Biochemist: A surface that mixes greasy side chains with charges and polar backbone groups poses a problem: a binder has to cover the greasy parts while making up for the water it strips from the polar ones. Here that surface belongs to an HNH endonuclease signature motif containing protein from Escherichia coli.

The target sequence is: MKKRIREAFEYQNGQLIWKYRPASHFKSPHAWKSTNSRMAGKPAGKVKADGYVTICLDGKNQYVHRLVWEYHFGDIPAGMEIDHINHNRADNRIENLRLVTRAENAKNLAQRSPTKRNGGQLERIKKALAGTNHR

The starting minibinder, of 75 residues, is: MRRFSPEERSLFGQGFLAFMREYREQGGRKSPEEIFAELGYDDEEQEIFSRVLEQVSPDDSVEAALLVFLAILDQ

Predicted starting complex, target first:
């Protein structure tokens, strides 16, 4: 996932910018040349009514905040989500994004306050993931 | 440097972002070691973050710090 995202986009200050994409991303040479001619170098995504920014990549509507995370770090662990720290759903700068469990995400929506000890939760989550691997 | 799974990269990335938010907010009032203790990082995280801090300061952008961080993870 990360490699394909980095082949399609460049990240700039919370925005994904369409790159000139390789032919392997397209069904035909016509689609390849036509899409790149229109889109390469332009900001990707549209702000939706609910405040999130989305784009269509590979025929799938995708959230930019998830793509920004994956661009930098790779896959988002199962059972986890990407949350906007300042509650602005269109502010997709990497420093405004955090990895949370679904339970934490539901709890944080009710609290409205920034999480102050993300580092402490990270060690717990790492150990849970390592424990399931039997290493 | 051992290889990190994509899931591990996300967890290290989360930890690094949390560290950088605190490090920048403190503006030098706390040492990296004090922040490590307060946020609860393990030895591997502290080693990696300390290597990043050899090349970045609280005044650098988060993206600049991330570039160094990711380069170290990919070694």
């Amino acid at each position: 996932m990360k490699k394909r995202i980095r082949e399609a986009f460049e990240y700039q200050n919370g925005q994904l910018i369409w790159k000139y994409r390789p032919a392997s991303h397209f069904k035909s040479p016509h689609a390849w040349k036509s899409t790149n001619s229109r889109m390469a170098g332009k900001p990707a995504g549209k702000v939706k009514a609910d405040g999130y920014v989305t784009i269509c990549l590979d025929g799938k509507n995708q959230y930019v905040h998830r793509l920004v995370w994956e661009y930098h770090f790779g896959d988002i662990p199962a059972g986890m989500e990407i949350d906007h720290i300042n509650h602005n759903r269109a502010d997709n700068r990497i420093e405004n994004l955090r990895l949370v469990t679904r339970a934490e995400n539901a709890k944080n929506l009710a609290q409205r306050s920034p999480t102050k000890r993300n580092g402490g939760q990270l060690e717990r989550i790492k150990k849970a993931l390592a424990g399931t691997n039997h290493r | 440097m051992r290889r990190f799974s994509p899931e591990e990269r996300s967890l290290f990335g989360q930890g690094f972002l949390a560290f950088m938010r605190e490090y920048r907010e403190q503006g030098g009032r706390k040492s990296p070691e004090e922040i490590f203790a307060e946020l609860g990082y393990d030895d591997e995280e502290q080693e990696i973050f300390s290597r990043v801090l050899e090349q970045v300061s609280p005044d650098d952008s988060v993206e600049a710090a991330l570039l160094v961080f990711l380069a170290i993870l990919d070694q």

Structural biologist: The binder meets the target mainly through its own helices 1 and 4. They lie over target W69, F73 and I94, with the acidic target residues D75 and E95 nearby. All the structures and binding effects we discuss are computed, not measured. Each mutation is made on the best design so far and compared with it.

Biochemist: What does the binder mutation S50D do?

Structural biologist: S50, in helix 3, has no consistent contact with the target. Predicted binding is essentially unchanged, so serine stays. The aspartate finds no partner either, although binder L39 gains a contact with target R117.

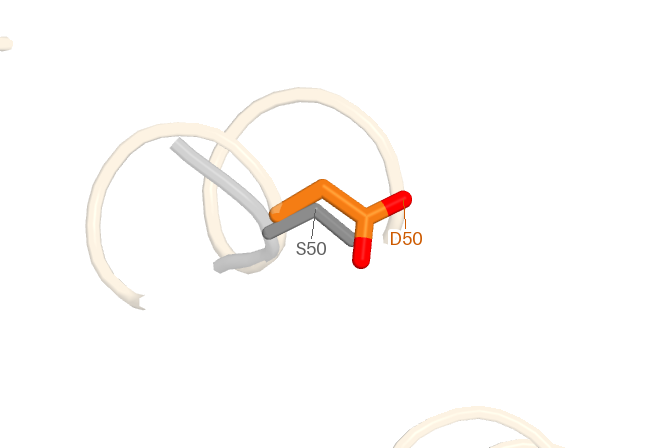
S50D, with no target residue near enough to draw; close-ups show the old side chain in gray, the new one in orange and target residues in blue. Only one of the repeated predictions is pictured each time, with dashes for its possible hydrogen bonds; some don't hold up in repeat predictions, and the text doesn't count them.

Biochemist: And V62Q, in helix 4?

Structural biologist: V62 rests against target E95. Glutamine is predicted to destabilize the complex and is dropped. The longer, polar side chain still touches E95, so the contacts don't explain the loss.

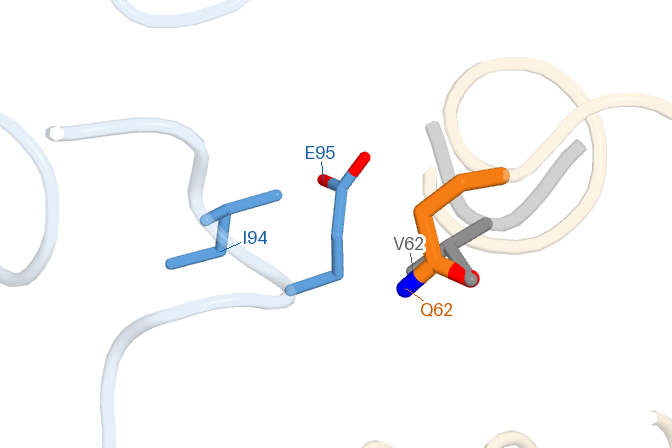
V62Q beside target I94 and E95.

Biochemist: What about L17Y, in helix 1?

Structural biologist: L17 nestles among target W69, F73 and I94. With tyrosine, predicted binding is greatly reduced, and the binder cannot be placed reliably. I infer that the larger, more rigid side chain doesn't fit this hydrophobic pocket.

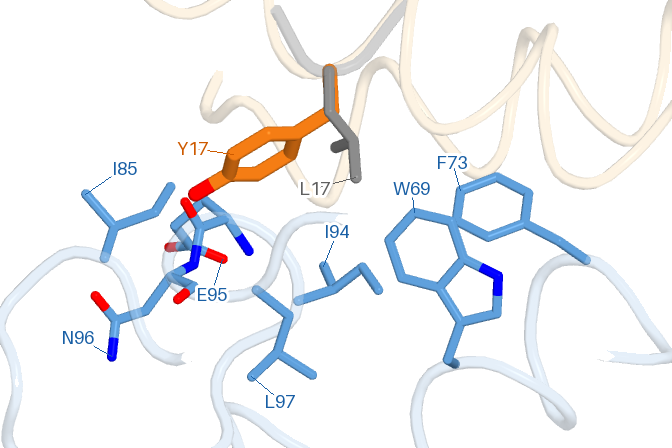
L17Y overlaid on the earlier pose, with target residues including W69, F73 and I94.

Biochemist: How does L66D fare?

Structural biologist: L66 reaches from helix 4 to target F73 and I94. Aspartate is predicted to destabilize the complex severely, leaving no trustworthy arrangement to inspect. Pressing a carboxylate against these nonpolar groups would probably cost its hydration and offer little in return.

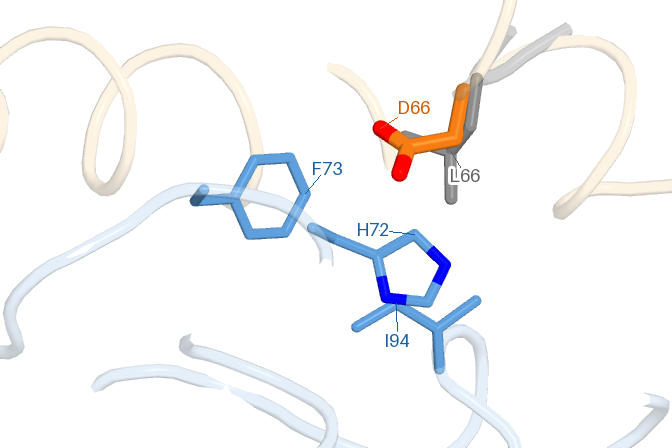
L66D superimposed on the earlier pose, near target H72, F73 and I94.

Biochemist: Q14N shortens a side chain by one methylene. What happens?

Structural biologist: Q14, in helix 1, lies against target W69, R98 and L99 and hydrogen bonds to the L99 backbone. Predicted binding is improved, so this is carried forward as the best design so far. N14 gives up R98 but keeps the other contacts and the hydrogen bond. The shorter amide may make that bond with less flexibility to lose.

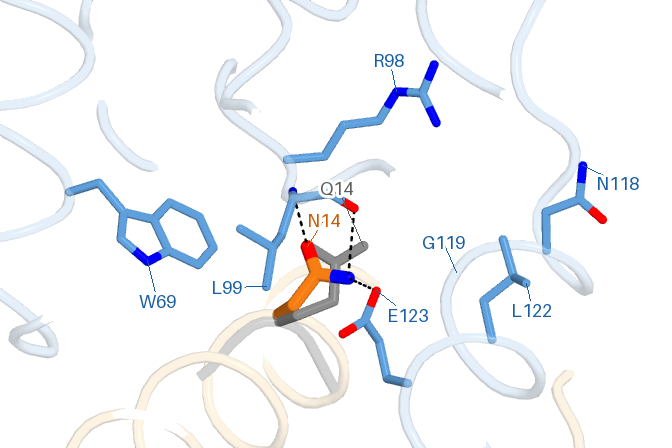
Q14N among target residues including W69, R98 and L99.

Biochemist: Suppose L39T is added to that.

Structural biologist: Here L39, in helix 2, contacts target K116. Threonine leaves predicted binding about the same and isn't kept. It only grazes target G119, which suggests the leucine's contact contributes little.

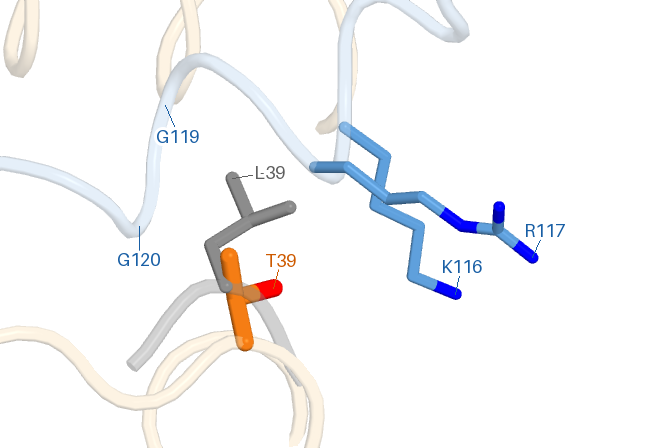
L39T with target K116, R117, G119 and G120.

Biochemist: L17R introduces a positive charge. What does it do?

Structural biologist: It replaces the leucine lying against target W69, F73 and I94. Predicted binding is sharply reduced, and no dependable geometry emerges. Arginine is probably too long for the pocket, and its charge costly to bury.

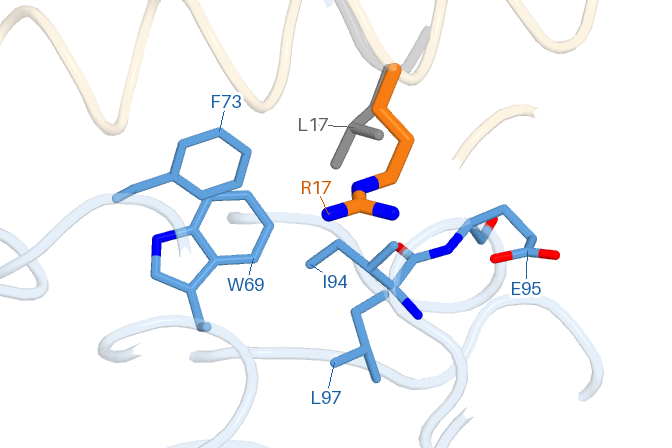
L17R laid onto the earlier pose, near target W69, F73 and I94.

Biochemist: And L17N, which is uncharged and closer to leucine in size?

Structural biologist: The same leucine contacts, with target W69, F73 and I94, are involved. Asparagine is predicted to destabilize the complex, though less than arginine. N17 touches target F73 and hydrogen bonds to the backbone of target I94 and L97, but no longer packs against W69 or I94. Those bonds apparently don't repay the lost hydrophobic contact.

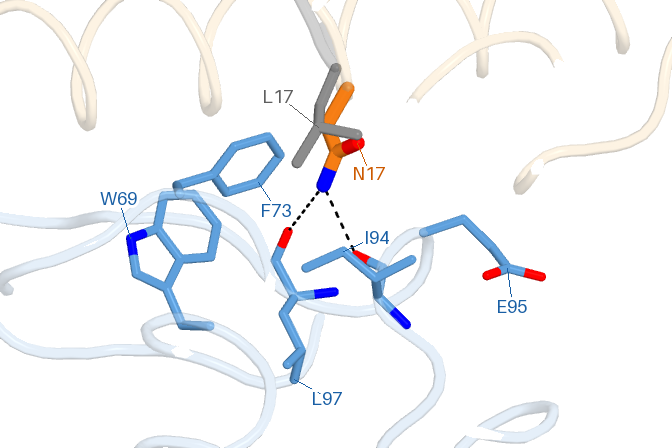
L17N with target W69, F73, I94, E95 and L97.

Biochemist: What about F12E?

Structural biologist: F12, in helix 1, has no persistent target contact at this stage. Predicted binding is greatly reduced, and the binder's placement becomes uncertain. Interface contacts don't account for that; perhaps phenylalanine supports the binder's own fold.

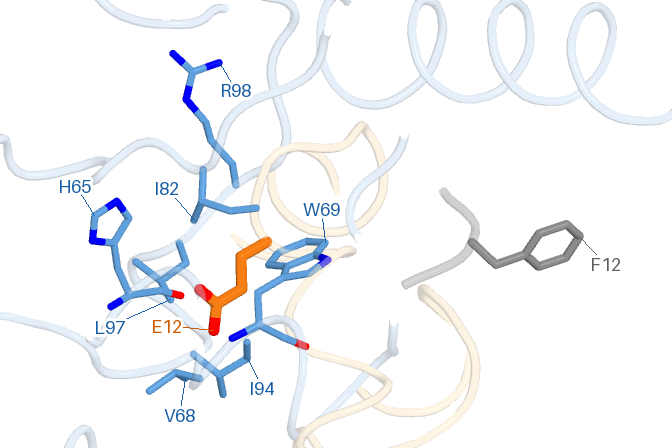
F12E overlaid on the earlier pose, with target residues including H65, V68 and W69.

Biochemist: L17F exchanges one hydrophobic side chain for another. What happens?

Structural biologist: Again, leucine starts among target W69, F73 and I94. Phenylalanine is predicted to destabilize the complex strongly, with no reliable placement. Since it lacks tyrosine's hydroxyl and fares similarly, size and shape seem to matter as well as hydrophobicity.

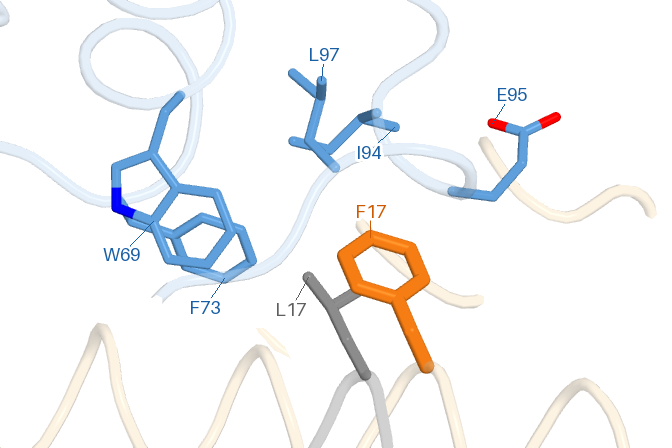
L17F near target W69, F73 and I94.

Biochemist: How does R21H compare?

Structural biologist: R21, in helix 1, leans on target I85 and hydrogen bonds to the backbone of target E95. Histidine reduces predicted binding. It contacts target P114 instead, and the binder shifts. Meeting that backbone may require arginine's reach.

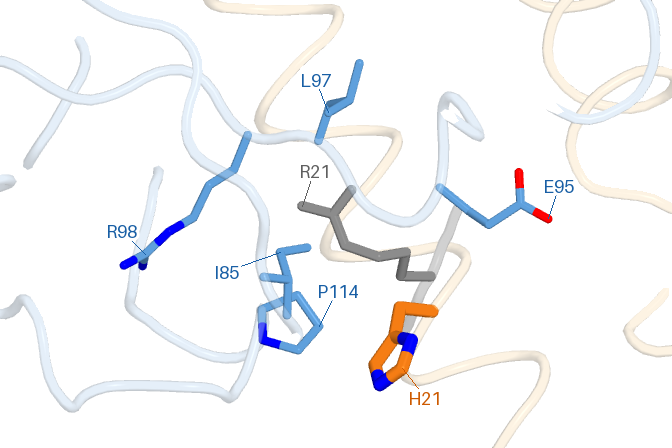
R21H with target residues including I85, E95 and P114.

Biochemist: And S10H?

Structural biologist: S10, in helix 1, touches target W69 and P77, and hydrogen bonds to W69 and the backbone of target D75. Histidine is predicted to stabilize the complex and joins N14 in the best design so far. It keeps those bonds and the P77 contact, packs against target F73 instead of W69, and adds a bond to the F73 backbone. A ring that can both pack and hydrogen bond seems to suit a spot where aromatic side chains adjoin accessible backbone. Elsewhere, binder E63 settles against target H72 and I94, while binder P6 and E7 lose their packing with target D75 and P77, respectively.

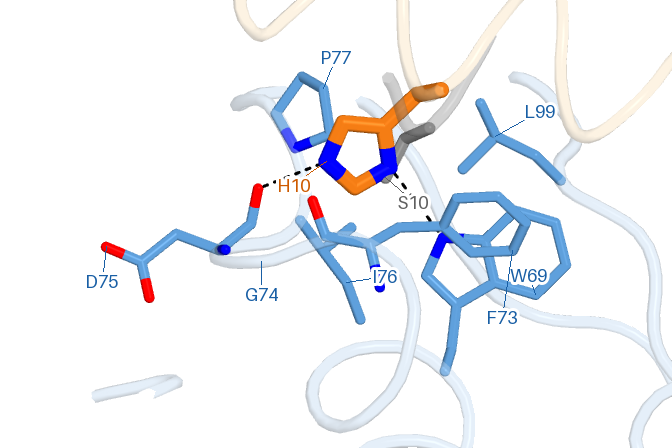
S10H with target residues including W69, F73, D75 and P77.

Biochemist: What does G13V do to that design?

Structural biologist: G13, in helix 1, just brushes target F73. Predicted binding is greatly reduced. Valine contacts target W69 and F73, but binder L17 loses target I94, binder R21 loses its backbone bond, and binder E63 approaches the like charge of target E95. The added bulk probably wedges the helix out of position.

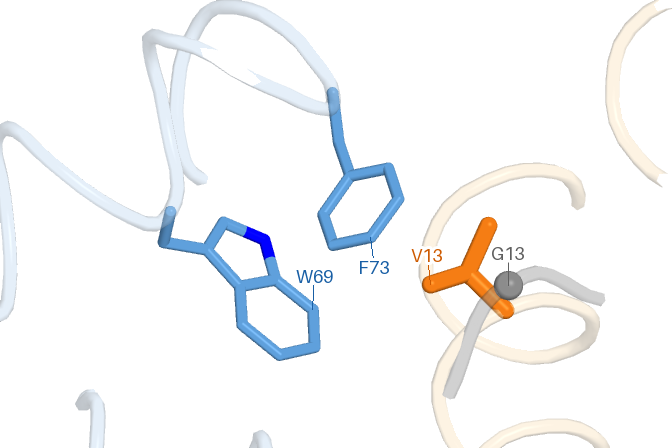
G13V beside target W69 and F73.

Biochemist: And E7D, which keeps the charge on a shorter side chain?

Structural biologist: E7, early in helix 1, now rests on target L129. Predicted binding is effectively unchanged, and glutamate stays. Aspartate only skims target P77, so the L129 contact looks dispensable.

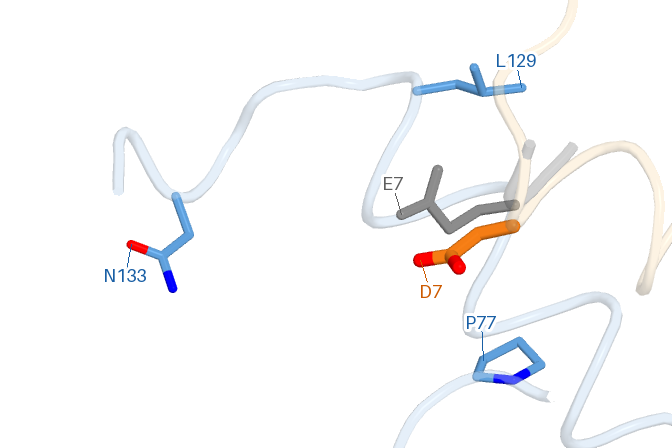
E7D with target P77, L129 and N133.

Biochemist: How about N14V?

Structural biologist: N14 contacts target W69 and L99 and bonds to the L99 backbone. Valine is predicted to destabilize the complex severely. It touches both residues but cannot form that bond. Binder H10 gains packing against target W69 and L99 but loses its bond to the target F73 backbone, and binder L11 and E45 lose target I125 and L122, respectively. The amide shared by glutamine and asparagine seems important.

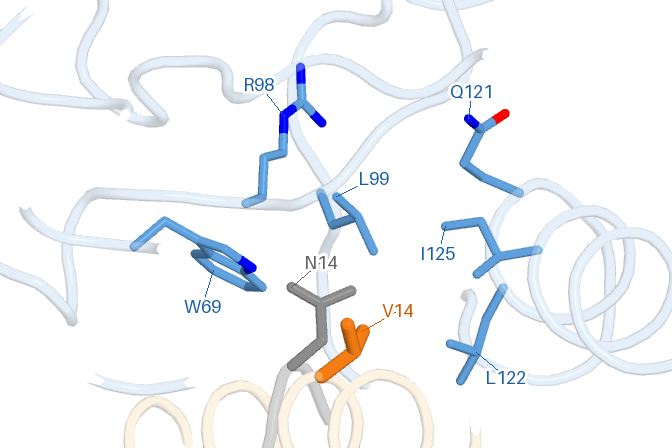
N14V with target residues including W69, L99 and L122.

Biochemist: What does G13E do?

Structural biologist: The glycine makes only glancing contact with target F73. Predicted binding is sharply reduced, with no credible placement. As with valine at this position, space is the likely problem, perhaps compounded by burying a charge.

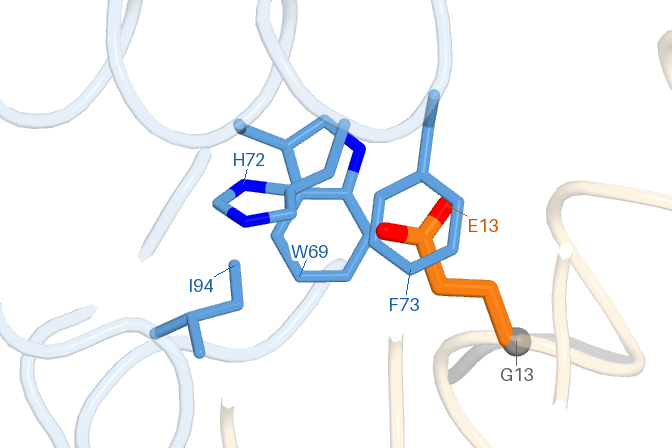
G13E superimposed on the earlier pose, with target W69, H72, F73 and I94.

Biochemist: And L67G?

Structural biologist: L67, in helix 4, scarcely reaches target H72. Predicted binding is about the same, so leucine stays. Glycine makes no lasting contact, and binder E63 loses its hydrogen bond to H72 and its packing against target H72 and I94, suggesting these contribute little.

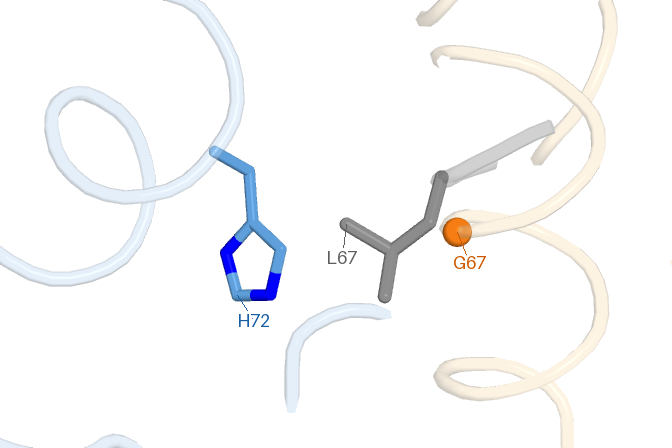
L67G beside target H72.

Biochemist: Which design is best overall?

Structural biologist: The one carrying Q14N and S10H. Its predicted binding is greatly improved over the start, and its interface is confidently modelled.

Its sequence is: MRRFSPEERHLFGNGFLAFMREYREQGGRKSPEEIFAELGYDDEEQEIFSRVLEQVSPDDSVEAALLVFLAILDQ

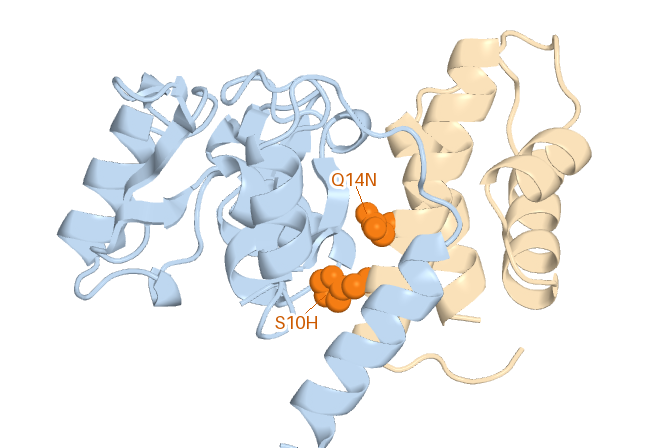
The final complex, with the target pale blue, the binder pale orange and the side chains from S10H and Q14N as orange spheres.

Biochemist: So what does this target want from a binder?

Structural biologist: The predictions favor leucines at binder positions 17 and 66 against target F73 and I94, with L17 also meeting target W69, and glycine at 13, where space appears tight. Around these, they favor side chains that hydrogen bond to the target's backbone: histidine at 10 for F73 and D75, asparagine at 14 for L99, and arginine at 21 for E95. They also favor keeping binder F12 and V62, for less clear reasons, while the mutations at 7, 39, 50 and 67 make little difference. The predictions argue against added bulk at 13, aromatic or polar residues at 17, a carboxylate at 12 or 66, and giving up the amide at 14.